Interviewer: The target is the ribonuclease P protein component from Ignavibacterium: MKLFSLSKYERIKEKKNIQLLIQDGSSVFSSKNSLKAIYLIQDSNEPGVKIAVGISRKAGKAVWRNKLKRIIRDAYRLNKNPLVKSAQQKNKQVLILFTSYSYNEQNNKKLHFNEIAEEVKSLLNKIEKRILGKSKGNQQSIR

The starting design is a 63-residue minibinder: DEQYWEAFEAALEEFQKKHSDLAQRVVDAANSGASDEKVQQAEDRFWKAVSKDFAKKFAEVSQ

Predicted complex (target, then binder):
Amino acid sequence: MKLFSLSKYERIKEKKNIQLLIQDGSSVFSSKNSLKAIYLIQDSNEPGVKIAVGISRKAGKAVWRNKLKRIIRDAYRLNKNPLVKSAQQKNKQVLILFTSYSYNEQNNKKLHFNEIAEEVKSLLNKIEKRILGKSKGNQQSIR
Amino acid sequence: DEQYWEAFEAALEEFQKKHSDLAQRVVDAANSGASDEKVQQAEDRFWKAVSKDFAKKFAEVSQ
Repeated sequence: MKLFSLSKYERIKEKKNIQLLIQDGSSVFSSKNSLKAIYLIQDSNEPGVKIAVGISRKAGKAVWRNKLKRIIRDAYRLNKNPLVKSAQQKNKQVLILFTSYSYNEQNNKKLHFNEIAEEVKSLLNKIEKRILGKSKGNQQSIR
Repeated sequence: DEQYWEAFEAALEEFQKKHSDLAQRVVDAANSGASDEKVQQAEDRFWKAVSKDFAKKFAEVSQ
């Protein structure tokens, strides 16, 4: 059983988290603009990170899109630890929807894991900076 | 439900395409070497437009 599959089942039961992501979230583009993410950072007594990956049907055929989704999830798993630790330390739950922007099958028939992983890592680094910046703003409410 | 998720992905694609000029401003700012703050400002403007379309669509579906 894959971790992302469990997260997807929770997303189906938690359609409100998708709606919150849209309503209250923010967008961020990867360093080379091949991918982007929508994310939401909220205070939580169950801190951590939950992800989803959505790839437009126009980006490519189903086999290609599913392979890209798997690569994005794998890149997240390999690079998630700093973000997860920051979320836990700051008592935040972070929701992230990864999607493509300029990356499609027509211009990337072969999927290159290292290139995609660098773009995923750039997104995670930007989101982590937003956690730390958000918590750095003089919160005096303790307890 | 996979049908809900597919509808969500389709709407996301549609609204992001509708505001492709704002997305292009993010790309242009990043490629020109603009500060992280200016790139983030462009990102925020883009998403504000997309999220407004989503709010309208989800309000209609809820009725």

What does the site look like?

Designer: The binder's two helices lie across the target's strands and the neighboring helices and loops. The target offers nonpolar side chains, including Ile18, Ile22, Phe29, Ile38 and Leu97, among many lysines and arginines. All structures here are predicted, and every change in binding is computed from them rather than measured.

Interviewer: What does Q24H do? The binder's Gln24, in helix 1, only grazes the target's Tyr101.

Designer: Predicted affinity is about the same, so the starting design remains the current lead. Histidine makes the same marginal contact.

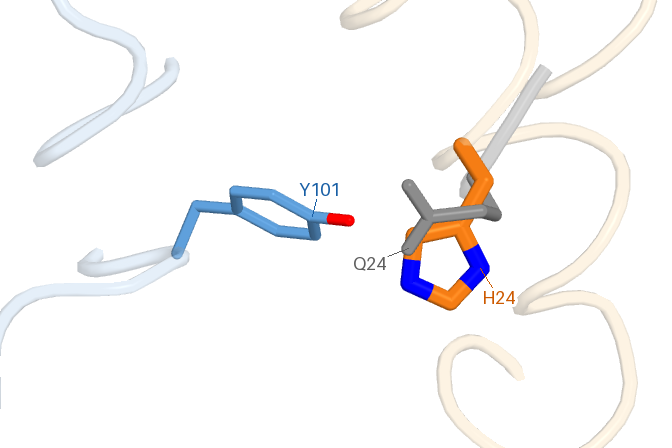
Q24H beside the target's Tyr101, with the old side chain gray, the new one orange and target residues blue. Throughout, dashed lines are the polar contacts of just the one model drawn; only those that persist from model to model count as bonds in the text.

Interviewer: And A55S, in helix 2, where the alanine has no consistent contact with the target?

Designer: Predicted binding hardly changes, and alanine stays. Serine brushes the target's Gln23, while the binder's Trp47 loses a hydrogen bond to the target's Gly25 backbone.

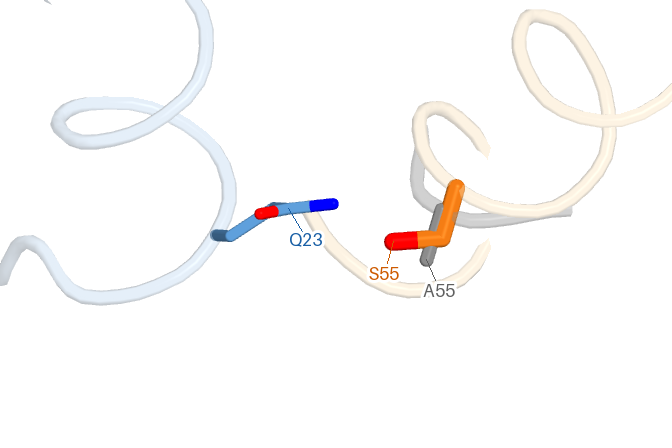
A55S with the target's Gln23.

Interviewer: That Trp47, in helix 2, hydrogen-bonds to the target's backbone at Ile22 and Gly25 and rests against Ile22, Ser26, Ser27 and Ile38. How does W47I fare?

Designer: Predicted binding is far weaker, and the mutant cannot be placed reliably on the target. Isoleucine is nonpolar too, but probably cannot replace the broad ring and its hydrogen-bonding NH.

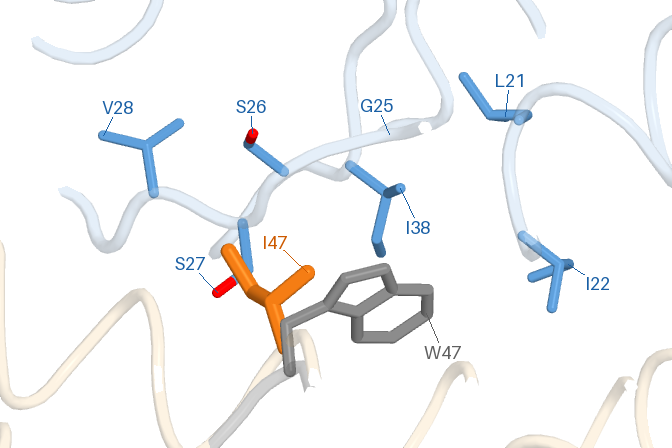
W47I laid onto the earlier design's pose, with the target's Ile22, Gly25, Ser26, Ser27 and Ile38.

Interviewer: The binder's Trp5, in helix 1, lies against the target's Ile18, Ala52 and Leu97. What about W5V?

Designer: It is predicted to impair binding. Valine reaches only Ile18, so it likely leaves much of this nonpolar patch uncovered. Elsewhere, the binder's Glu2 gains salt bridges to the target's Lys69 and Arg73, but the binder's Glu9, Val27 and Glu43 each lose an interaction.

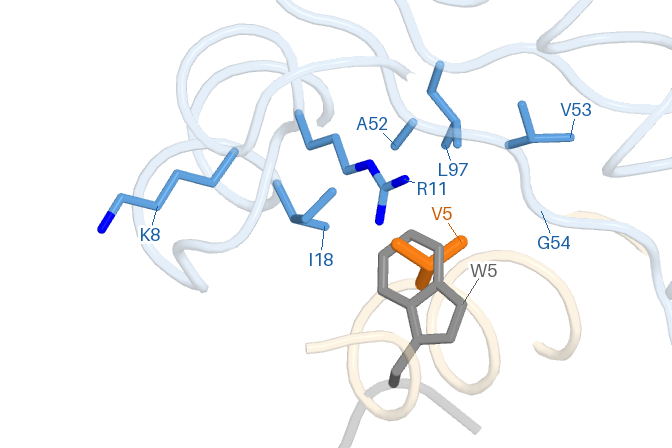
W5V with the target's Ile18, Ala52, Gly54 and Leu97.

Interviewer: F54R replaces a helix 2 phenylalanine that sits against the target's Ile22. What happens?

Designer: Predicted affinity is much lower, with no dependable bound arrangement. A charged side chain presumably pays heavily for giving up water beside an isoleucine.

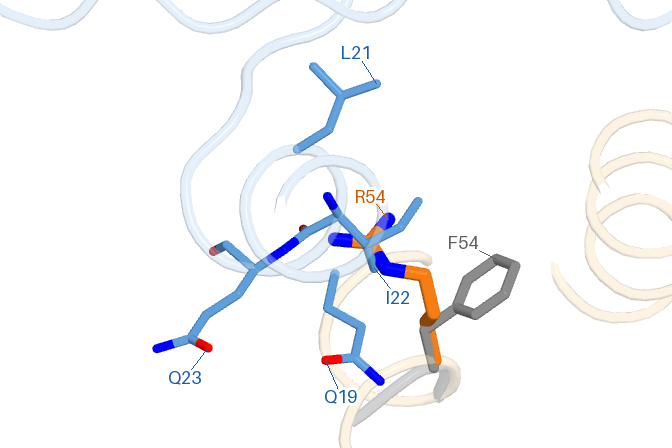
F54R laid onto the earlier design's pose, with the target's Gln19, Leu21, Ile22 and Gln23.

Interviewer: Take E13S+W47A. Glu13, in binder helix 1, hydrogen-bonds to the target's Ser56 and forms a salt bridge with Lys58, while the binder's Trp47 has its contacts around the target's Ile22 and Gly25.

Designer: The pair is predicted to impair binding severely, and the mutant's position is uncertain. Losing the tryptophan could be enough, given W47I, but the effects of the two substitutions cannot be separated.

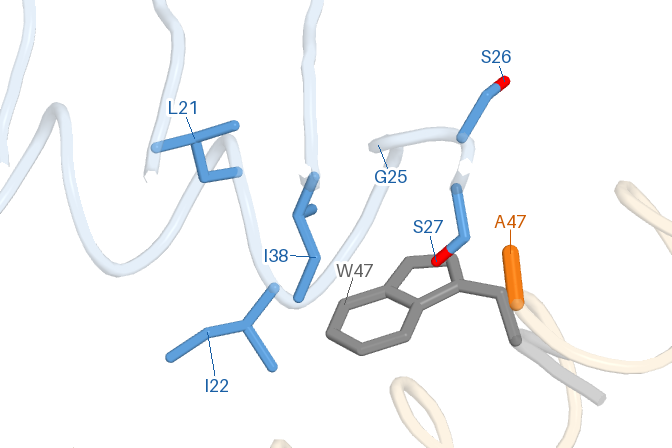
W47A with the target's Ile22, Gly25, Ser26, Ser27 and Ile38.

Interviewer: What of F8I+E43Y? Phe8, in binder helix 1, contacts the target's Ile18, Ile22 and Leu97. Glu43, in helix 2, lies along the target's Val28 and Phe29, with hydrogen bonds to Ser27 and the Phe29 backbone.

Designer: Predicted binding is much weaker, and no trustworthy complex emerges. Isoleucine may underfill the nonpolar patch, or tyrosine may disrupt bonding along the strand, or both. The starting design is still the current lead.

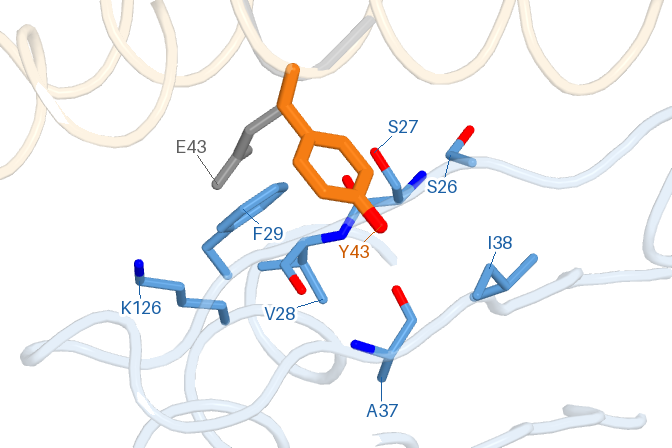
E43Y laid onto the earlier design's pose, with the target's Ser27, Val28, Phe29 and Lys126.

Interviewer: S51T adds a methyl group to a helix 2 serine touching the target's Ile22. What is the result?

Designer: Predicted affinity is far lower, and the mutant has no well-defined placement. Threonine's branch might crowd Ile22 or strain the helix, though the contacts don't explain so large an effect.

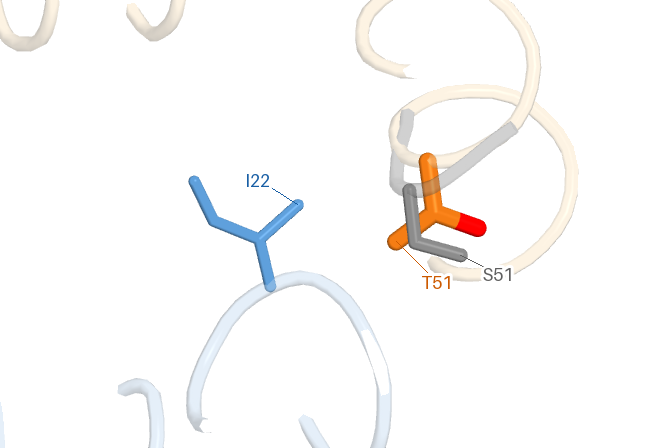
S51T with the target's Ile22.

Interviewer: How about A30Q, at a helix 1 alanine with no lasting target contact?

Designer: Predicted binding is far stronger, and this mutant becomes the current lead. Gln30 hydrogen-bonds to the target's Ser30 backbone, Asn33 and Lys126, so its longer, polar side chain probably helps by reaching partners that alanine cannot. The binder's Asn31 also gains a hydrogen bond to that Asn33, and its Glu43 a salt bridge to that Lys126. Meanwhile Glu43 stops packing against the target's Phe29, and the binder's Glu9 loses its salt bridge to the target's Lys69.

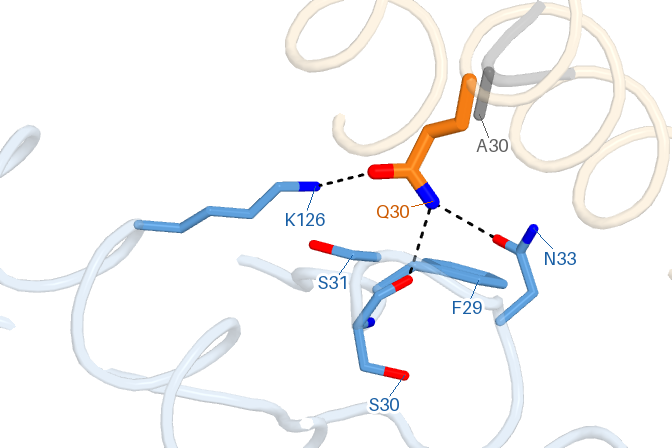
A30Q with the target's Ser30, Ser31, Asn33 and Lys126.

Interviewer: With Gln30 in place, what does F58M do? Phe58, in binder helix 2, leans on the target's Gln19.

Designer: Predicted affinity is essentially unchanged, so phenylalanine stays. Methionine finds no regular partner, and gains and losses elsewhere may offset each other.

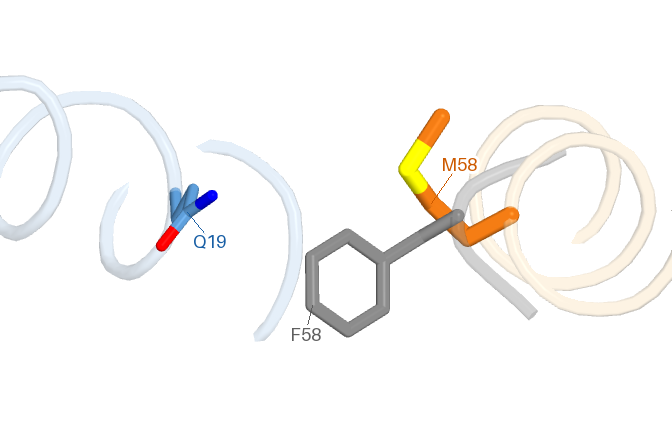
F58M with the target's Gln19.

Interviewer: And E9M? In the current lead, this helix 1 glutamate only skims the target's Gly54, Ile55 and Lys69.

Designer: It is predicted to improve binding and joins A30Q in the current lead. Met9 settles against the target's Gly54, although the binder's Glu43, Ser51 and Phe58 each lose a contact. Glycine leaves the strand's surface exposed, and a flexible nonpolar side chain plausibly covers it better than a glutamate without a firm salt bridge.

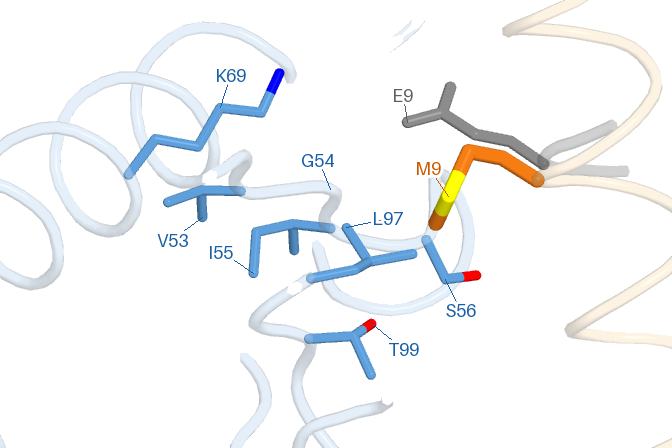
E9M with the target's Gly54, Ile55 and Lys69.

Interviewer: Consider W5D+V39D. The binder's Trp5 now contacts the target's Lys13, Ile18 and Leu97, and Val39, in helix 2, just reaches the target's Lys126.

Designer: Predicted affinity is much lower, with no convincing bound structure, so neither substitution is kept. Acidic residues might seem to suit a basic target, but Asp5 would face a largely nonpolar patch. That explanation fits W5V, though V39D may contribute too.

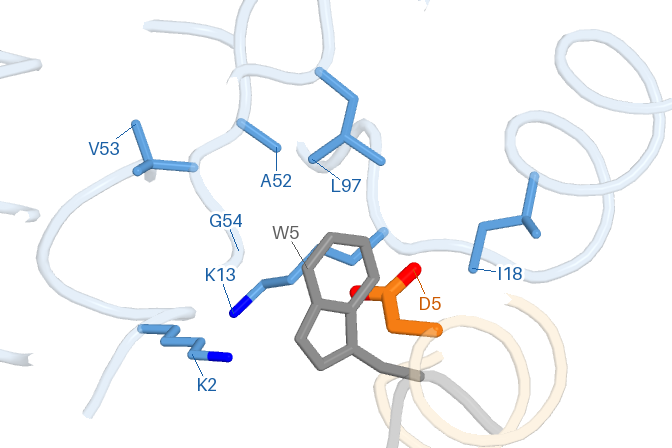
W5D laid onto the earlier design's pose, with the target's Lys13, Ile18, Ala52 and Leu97.

Interviewer: What about D1P, at the binder's N-terminus, where aspartate has no settled target contact?

Designer: Predicted binding stays about level, and the current lead is unchanged. Proline makes only glancing contact with the target's Lys13.

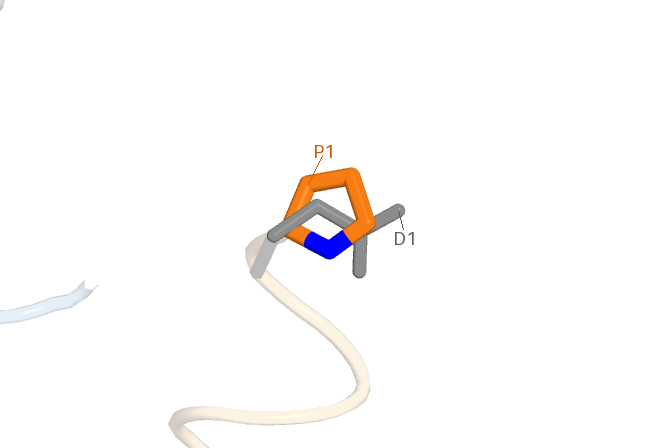
D1P, with no target residue close enough to be drawn.

Interviewer: In Q16T+F54L, the helix 1 glutamine being replaced hydrogen-bonds to the target's Lys36, and the phenylalanine contacts the target's Ile22. How does that compare?

Designer: Predicted affinity is higher, and both substitutions enter the current lead. Thr16 packs against the target's Tyr101, which the binder's Val27 no longer does, and Leu54 keeps the Ile22 contact. Threonine's new packing may help, and leucine preserves the nonpolar character that arginine lacks, but neither can be credited alone.

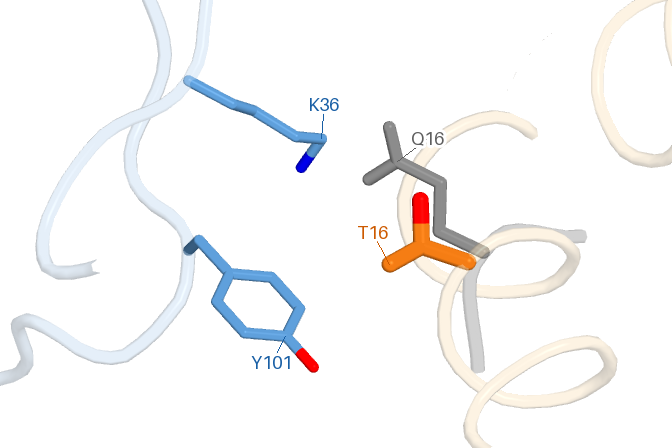
Q16T with the target's Lys36 and Tyr101.

Interviewer: And E13Q+L54M? The binder's Glu13 now rests on the target's Ser56, and Leu54 on the target's Ile22.

Designer: There is little change in predicted binding, so the current lead stands. Both new side chains keep those contacts, suggesting that position 13 can do without its charge here and position 54 accepts several nonpolar shapes.

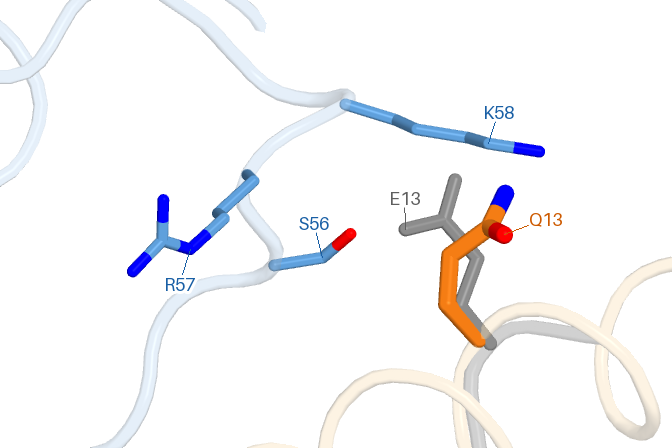
E13Q with the target's Ser56, Arg57 and Lys58.

Interviewer: What does V39I do, given that valine's faint contact with the target's Lys126?

Designer: Predicted affinity is similar, and valine stays. Isoleucine touches Lys126 just as lightly, so the extra carbon seems to add little.

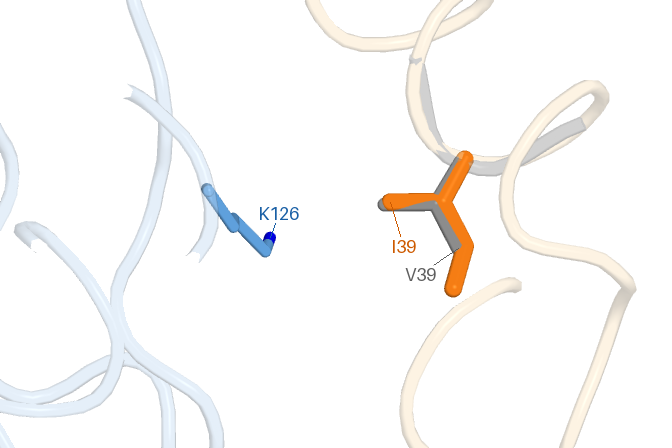
V39I with the target's Lys126.

Interviewer: Which design is best overall?

Designer: The one carrying E9M+Q16T+A30Q+F54L, whose predicted binding is far stronger than the starting design's, with a confidently modelled interface: DEQYWEAFMAALEEFTKKHSDLAQRVVDAQNSGASDEKVQQAEDRFWKAVSKDLAKKFAEVSQ

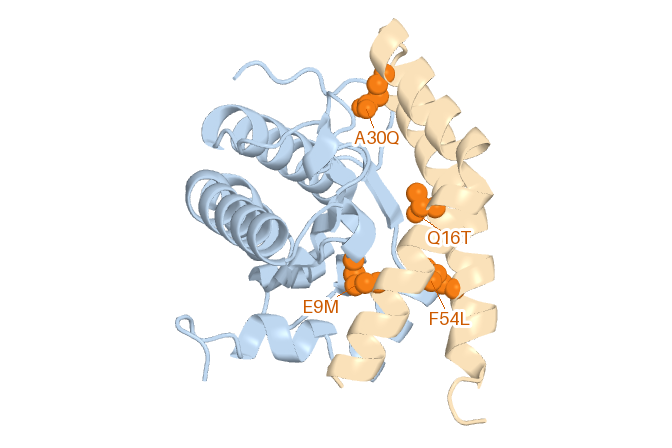
The whole final complex, with the target pale blue, the binder pale orange and side chains that differ from the start as orange spheres.

Interviewer: So what does this target want from a binder?

Designer: The predictions favor broad nonpolar coverage with well-placed hydrogen bonds. The binder's Trp5 and Phe8 cover the target's Ile18 and Leu97, while its Trp47 lies on the target's Ser26, Ser27 and Ile38 and bonds to the Gly25 backbone. Methionine suits binder position 9, over the target's Gly54, and position 54 needs a nonpolar side chain against the target's Ile22, with leucine favored in combination with threonine at 16.

On the polar side, they favor glutamine at binder position 30, reaching the target's Ser30, Asn33 and Lys126. The best design also keeps Glu43, paired with the target's Lys126 and Arg130. The predictions argue against shrinking either tryptophan, putting arginine at 54, replacing Ser51 with threonine, or making F8I+E43Y. Binder positions 1, 24, 55 and 58 appear tolerant of the substitutions tried.